# Side chains at a minibinder interface: a YgjP-like metallopeptidase

Target, a bacterial YgjP-like metallopeptidase domain-containing protein: MAQQKLTPLADAESRRLATLEKRYRNAARIQIESRVTHYHPITGGNYTSVTIRDQKSRWGSCSSRGTLSFNYRLIFAPPVVLDYVVVHELCHLTQMNHSRDFWDMVASVMPDYKIQKTWLREHGHELTLENHLRRLGIPVTLD

Starting minibinder, 64 residues: GEEEAMDAREEFIIALDTLLRYNGGSLRQAKRLLRMYDEDPERGNRRLAELQAAAAEAAAAEQR

Predicted complex (target, then binder):
Amino acid sequence: MAQQKLTPLADAESRRLATLEKRYRNAARIQIESRVTHYHPITGGNYTSVTIRDQKSRWGSCSSRGTLSFNYRLIFAPPVVLDYVVVHELCHLTQMNHSRDFWDMVASVMPDYKIQKTWLREHGHELTLENHLRRLGIPVTLD
Amino acid sequence: GEEEAMDAREEFIIALDTLLRYNGGSLRQAKRLLRMYDEDPERGNRRLAELQAAAAEAAAAEQR
Repeated sequence: MAQQKLTPLADAESRRLATLEKRYRNAARIQIESRVTHYHPITGGNYTSVTIRDQKSRWGSCSSRGTLSFNYRLIFAPPVVLDYVVVHELCHLTQMNHSRDFWDMVASVMPDYKIQKTWLREHGHELTLENHLRRLGIPVTLD
Repeated sequence: GEEEAMDAREEFIIALDTLLRYNGGSLRQAKRLLRMYDEDPERGNRRLAELQAAAAEAAAAEQR
């Protein structure tokens, strides 16, 4: 019995999904850098670079050296949720821990930030390439 | 081959999707524009470029 049904189709679908991921990573980089540029004058601090990642456990981070890192899957979130993560990491340039001063700064920029924070907790797991493609009506046959 | 010929349509879908989400739009509008592209890719690409230009112009005006 032939085991050869593993398939040019499955390989092609995997390459297709990799190509789409690359496109969305680029879109995320462009949008996130635009939002960083928009909010940075408001929040202050100094950053050295913006990096796009695909991390399972974090939406963003800020290193002590000023590297701002963001999960590309934020591009699938509502725009205001993406903005919240950008503002959150920018505020870490001057407030490294989650003190009252940190959250006061976030609130001064985004008074309703708790809505976006809660949204991510409740819906962040849904932010996948596969789910987004299905919402656009684009068939996805691989997991 | 790394990225195949199918990339052009998928690139259009991605660009359209991000444009509409960040400048207002619906899934219905996205599907209508995708049908336009499928019938005539040059027309679809021109329409996308028009929308991108309008969004860029609006963003620039907001910064003034």

The target site is mostly helical. The binder's first helix runs past target R16, L20, R23 and Y24 toward Q31, I75 and P79. Target H132, R135, L136 and loop residue I138 lie alongside, where the binder's second helix approaches.

All structures and binding effects here come from computer prediction, not from laboratory measurement. Each mutant is compared with the working design, the best so far. Substituted residues are the binder's, and their contact partners are the target's.

## 1. Y22F + A30F

First-helix Y22 rests against Q31, I75 and P79; second-helix A30 has no steady partner. What does phenylalanine do at both?

Prediction: Computed binding goes up greatly, and this becomes the working design. F22 adds L82, while F30 reaches L136 and I138. The pose shifts, and binder R21 loses its hydrogen bonds to the F76 and A77 backbones. Added nonpolar contact probably outweighs that loss, though neither substitution can be credited alone.

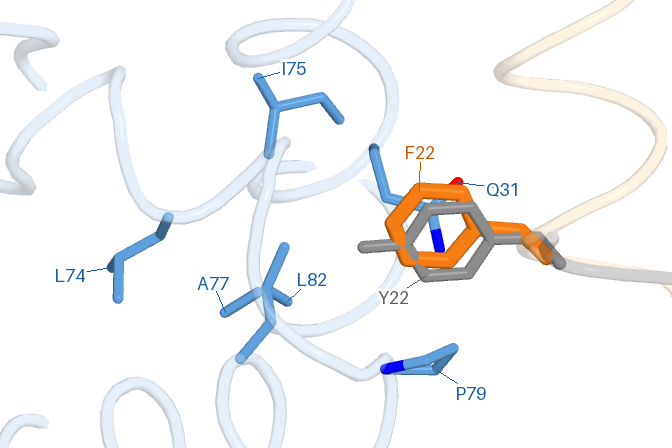
Y22F near Q31, I75, P79 and L82, with the old side chain gray, the new orange and target residues blue. Here and below, any dashes link polar atoms that lie close in one sampled model; the text counts only contacts that most of the models share.

## 2. I13M + T18F + R21K

Along the first helix, I13 touches I138, T18 touches I75, and R21 hydrogen-bonds to the I75 backbone while leaning on H132. How do these replacements fare?

Prediction: The mutant is predicted to bind far worse. M13 keeps I138 and F18 meets Y24 and A27, but K21 only grazes I75 and H132. Losing arginine's hydrogen bond may contribute.

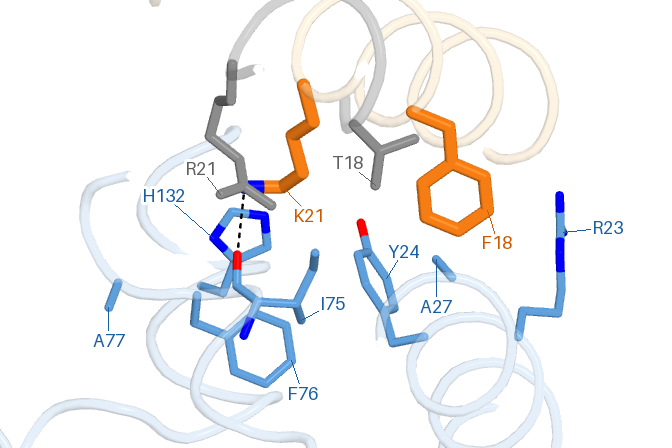
R21K + T18F near target Y24, A27, I75 and H132.

## 3. D17A + F22V

First-helix D17 hydrogen-bonds to Y24 and H132; F22 covers Q31, I75, P79 and L82. What if both shrink?

Prediction: Computed binding goes down sharply. No reliable pose emerges. Alanine cannot make those hydrogen bonds, and valine probably underfills the patch.

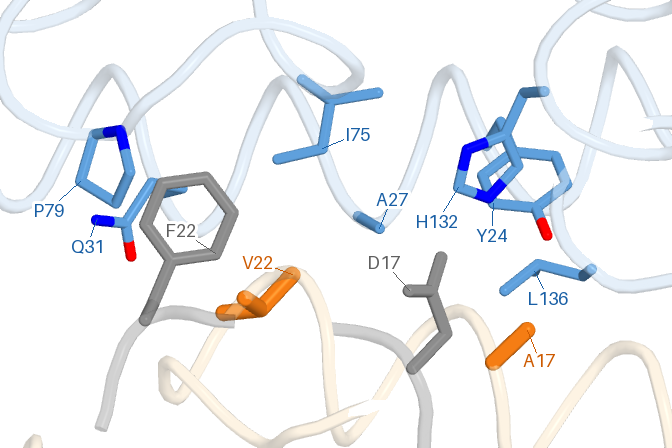
F22V + D17A near target Y24, I75, P79 and H132.

## 4. I13E + D17E + F30S

I13 and F30 both contact I138; F30 and hydrogen-bonding D17 both meet L136. What follows from two glutamates and a serine?

Prediction: The combination is computed to be highly unfavorable. Placement becomes uncertain. Polar groups likely suit this nonpolar surface poorly, and E17 may overreach aspartate's partners.

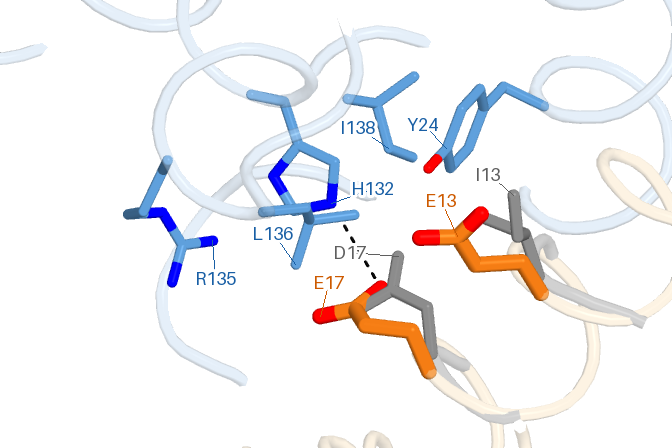
D17E + I13E near target Y24, H132, L136 and I138.

## 5. E11W + R21V + K31I

First-helix E11 forms a salt bridge with R23, R21 bonds to the I75 backbone, and second-helix K31 grazes R135 and L136. What if all become hydrophobic?

Prediction: This mutant is predicted to bind much worse. It has no dependable pose, plausibly because both the salt bridge and the hydrogen bond become impossible.

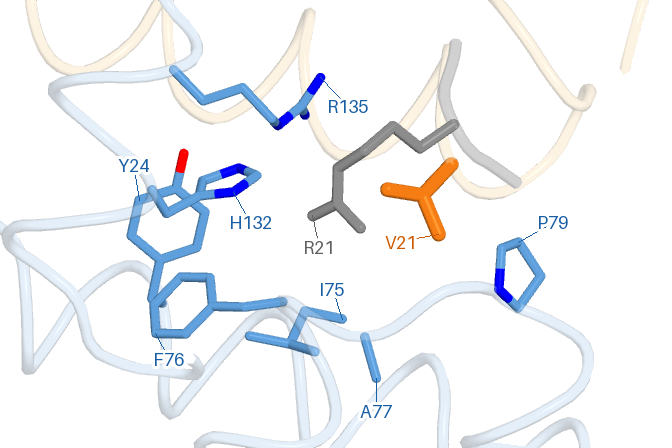
R21V, laid onto the earlier pose, near target I75, F76 and H132.

## 6. L27D + F30I

On the second helix, L27 lies against R135 and L136, and F30 against L136 and I138. How do aspartate and isoleucine compare?

Prediction: Computed binding goes down steeply. D27 gains a salt bridge with R135 but leaves L136, and binder I30 misses I138. An exposed charge pair may not repay the lost nonpolar contact.

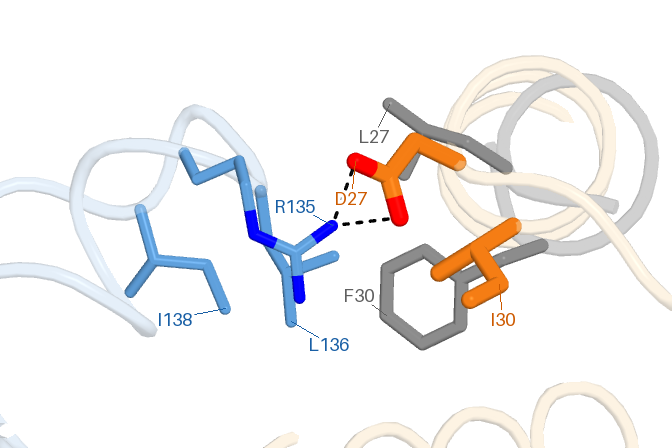
L27D + F30I near target R135, L136 and I138.

## 7. F22W + K31F

F22 occupies the patch around I75, while K31 only brushes R135 and L136. What does extra aromatic bulk do?

Prediction: The pair is computed to be strongly unfavorable. W22 keeps the same partners and F31 meets L136, but binder D17 and L27 lose packing against H132 and L136, respectively. The larger rings may unsettle their neighbors' fit.

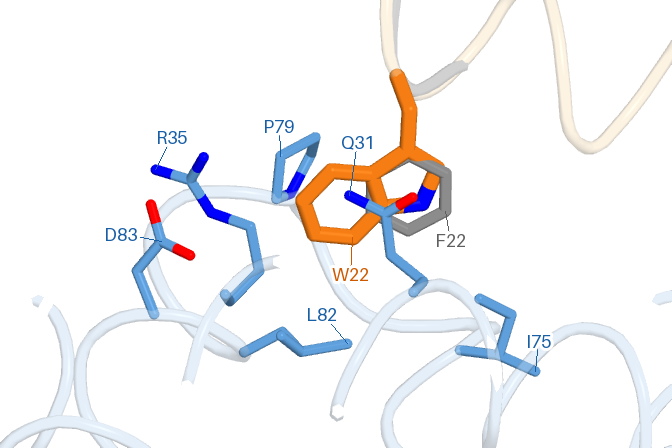
F22W near target Q31, I75, P79 and L82.

## 8. F22D + L27W

F22 covers the I75 patch, and L27 contacts R135 and L136. What happens with an acid at one and a large ring at the other?

Prediction: The mutant is predicted to bind far worse. The pose shifts, and both new residues merely skim the target. Aspartate is probably costly to bury in that largely nonpolar patch.

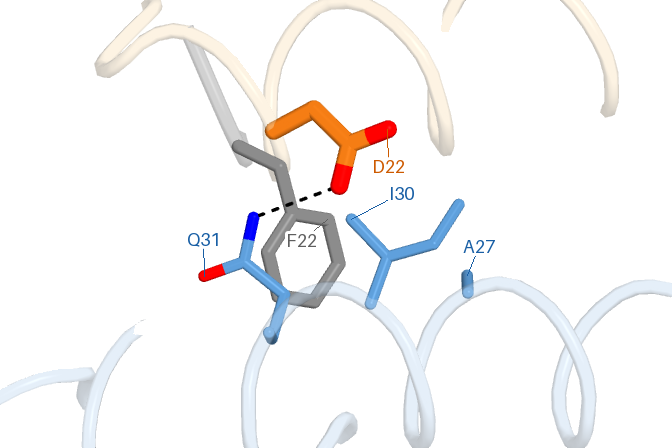
F22D near target A27, I30 and Q31, with the old binder laid onto the new pose.

## 9. E10I + I14D

In the first helix, E10 pairs with R16 and R23, while I14 lies against R23 and Y24. What if acidic and nonpolar character trade places?

Prediction: Computed binding goes down greatly. No trustworthy pose remains, suggesting that where the charge sits matters even near arginines.

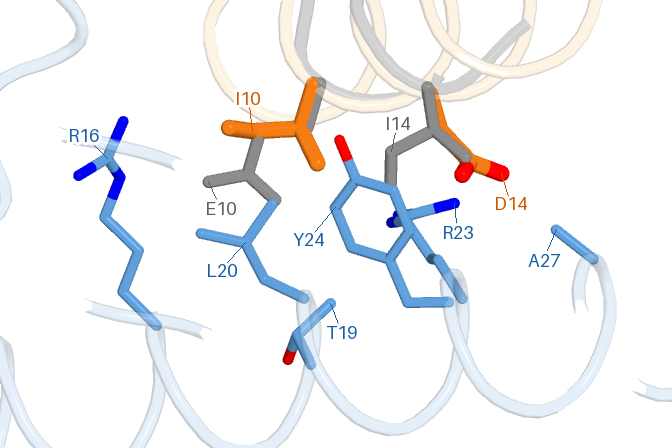
E10I + I14D, laid onto the earlier pose, near target R16, R23 and Y24.

## 10. E10D + E11Q

E10 forms salt bridges with R16 and R23, and E11 with R23. What if one shortens and the other loses its charge?

Prediction: The change is computed to be favorable and is carried forward. D10 keeps the R16 bridge, Q11 still touches R23, and binder D7 now pairs with R23. Binder M6 also meets R16. This arrangement may suit the two arginines better.

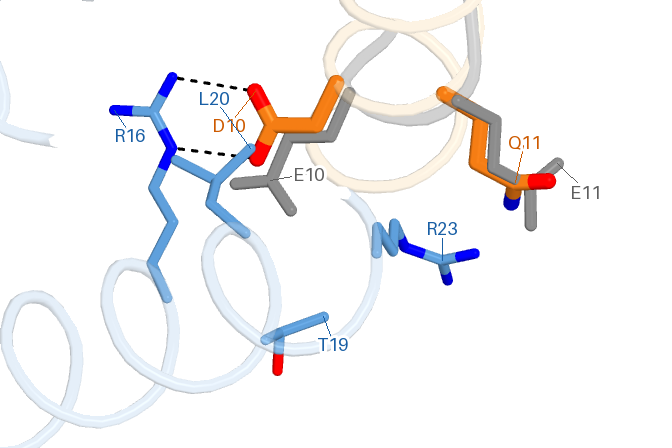
E10D + E11Q near target R16, L20 and R23.

## 11. D17V + T18W

D17 hydrogen-bonds to Y24 and H132, while T18 lightly touches Y24, A27 and I75. How does a hydrophobic pair fare?

Prediction: It is predicted to bind much worse. Its placement is unresolved. Losing aspartate's hydrogen bonds is a likely cause, though tryptophan may also crowd the site.

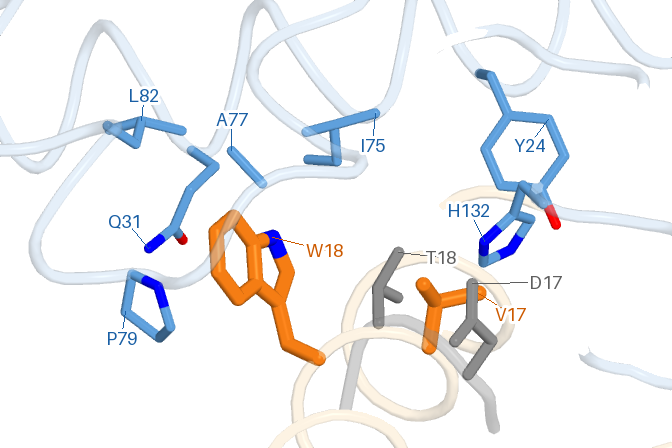
T18W + D17V near target Y24, I75 and H132.

## 12. Q11Y + I13N + F22G

Q11 contacts R23, I13 contacts I138, and F22 covers the I75 patch. What do tyrosine, asparagine and glycine bring?

Prediction: Computed binding goes down sharply, leaving no credible pose. Two hydrophobic side chains are gone, and glycine may loosen the helix.

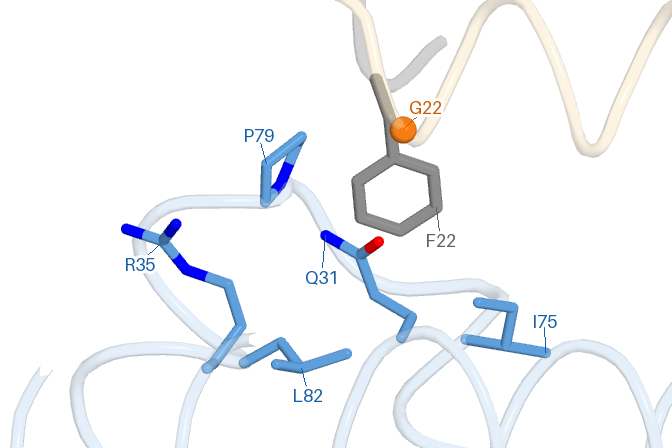
F22G near target Q31, I75, P79 and L82.

## 13. M6Q + E62R

First-helix M6 touches R16; third-helix E62 has no steady partner. Does replacing them matter?

Prediction: Computed binding is essentially unchanged, so the working design stays. Q6 still touches R16 and R62 stays unengaged, suggesting tolerant positions.

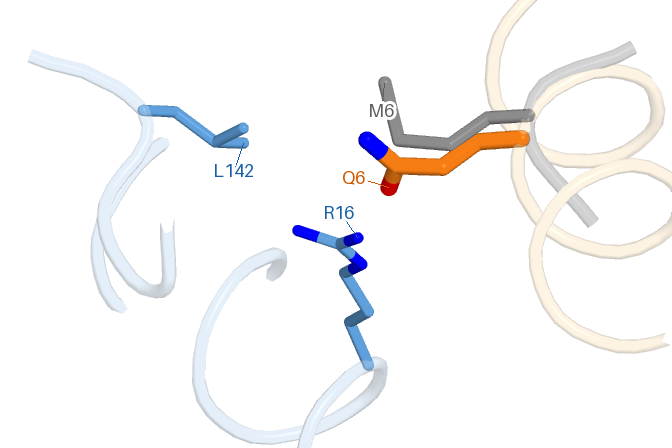
M6Q near target R16 and L142.

## 14. A8R + Q11K + I14V

First-helix A8 makes no lasting contact, Q11 touches R23, and I14 meets L20, R23 and Y24. What do two positive charges and a smaller branched residue do?

Prediction: Computed binding goes up, making this the working design. R8 stays free, K11 keeps R23, and V14 keeps R23 and Y24. Binder T18 settles against Y24, perhaps because valine leaves room, but the contacts do not clearly explain the gain.

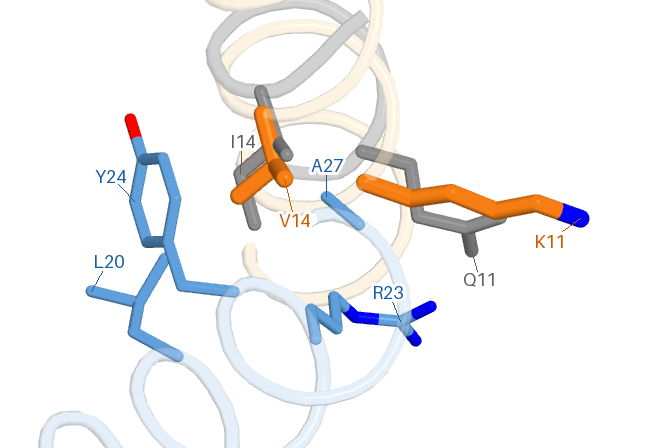
I14V + Q11K near target L20, R23 and Y24.

## 15. D10R + V14S + F30L

D10 pairs with R16, V14 rests on R23 and Y24, and F30 on L136. What follows a charge reversal and two smaller side chains?

Prediction: The set is computed to be very unfavorable. No pose is convincing. R10 probably repels target R16, and serine offers less nonpolar surface.

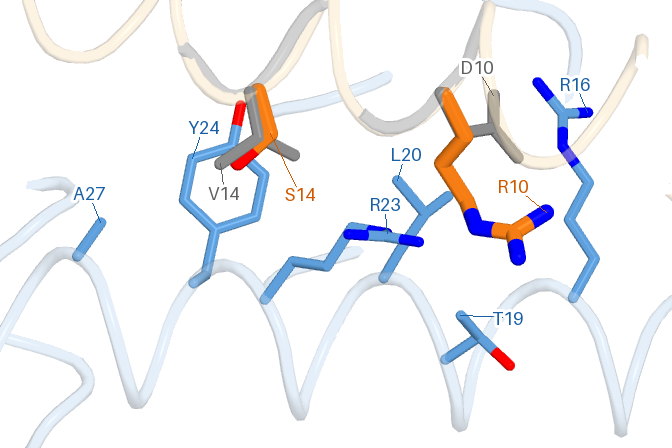
D10R + V14S, laid onto the earlier pose, near target R16, R23 and Y24.

## 16. A5E + R9K + K11E

Early in the first helix, A5 lacks a steady partner, R9 sits near like-charged R16, and K11 touches R23. What does rearranging charge do?

Prediction: The mutant is predicted to bind about equally well and is not kept. E5 and K9 make no steady contact, while E11 touches R23. These positions are probably exposed enough to accept change.

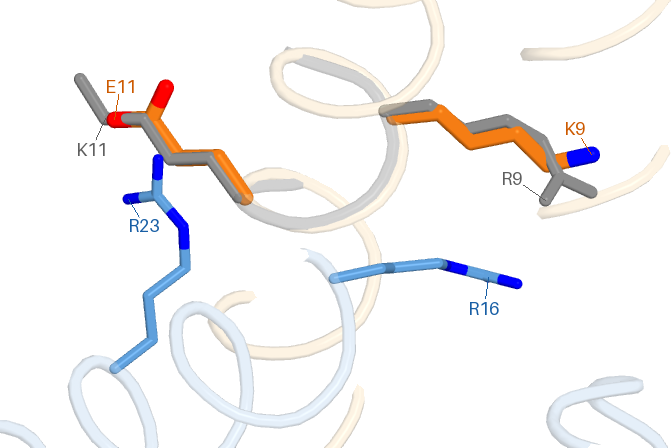
K11E + R9K near target R16 and R23.

## 17. M6L + T18V

M6 contacts R16, and T18 meets Y24, A27 and I75. How do similarly sized aliphatic residues compare?

Prediction: Computed binding holds about level, and the working design stands. Both keep their partners, so threonine's hydroxyl seems dispensable.

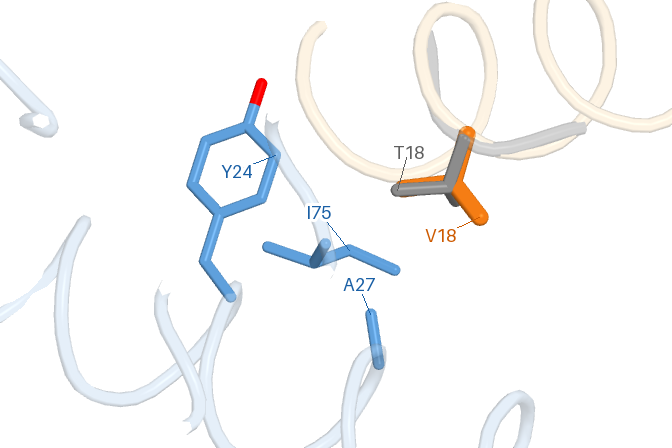
T18V near target Y24, A27 and I75.

## 18. K11E + E39R

K11 lies against R23; second-helix E39 has no regular partner. What if both charges reverse?

Prediction: The change is computed to be roughly neutral and is not adopted. E11 gains a salt bridge with R23, and R39 stays free. The bridge may add little because binder D7 already pairs with R23.

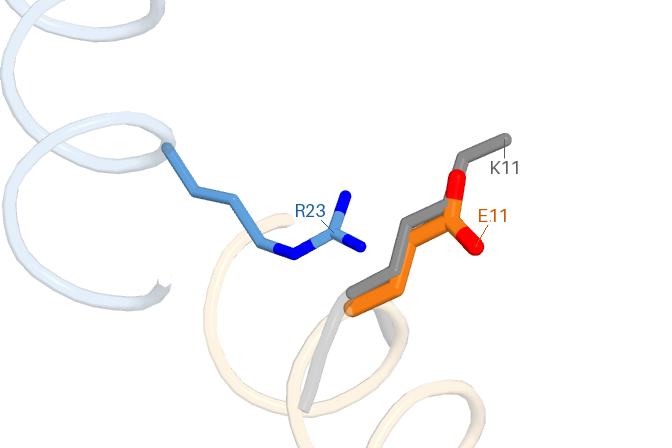
K11E near target R23.

## What this target wants

The best design is mutant 14, predicted to bind far better than the start. It carries A8R + E10D + E11K + I14V + Y22F + A30F.

Final sequence: GEEEAMDRRDKFIVALDTLLRFNGGSLRQFKRLLRMYDEDPERGNRRLAELQAAAAEAAAAEQR

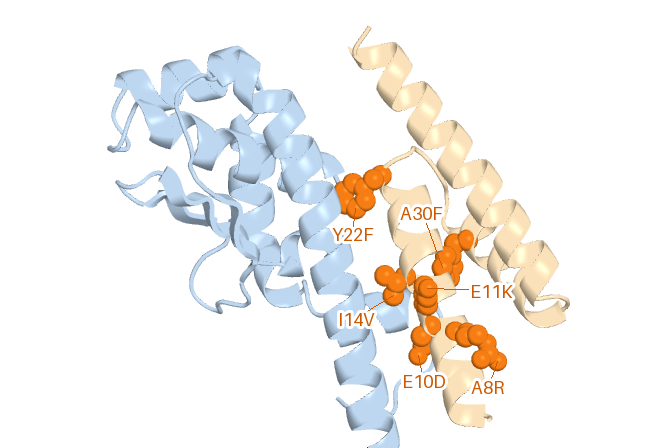
The final complex, with the target pale blue, the binder pale orange and side chains that differ from the start as orange spheres.

The predictions favor a polar center: binder D17 hydrogen-bonding to target Y24 and H132, and binder R21 to the I75 backbone. Around it they favor fitted hydrophobic side chains: F22 on the I75 patch, L27 and F30 on L136, I13 on I138, and V14 against R23 and Y24. Acids at binder positions 7 and 10 complement target R23 and R16, while positions 6 and 11 accept several residues.

Avoid replacing D17 or R21, making the hydrophobic positions polar, changing the size of F22, or removing the acid at position 10. These are inferences, since every mutant combines substitutions.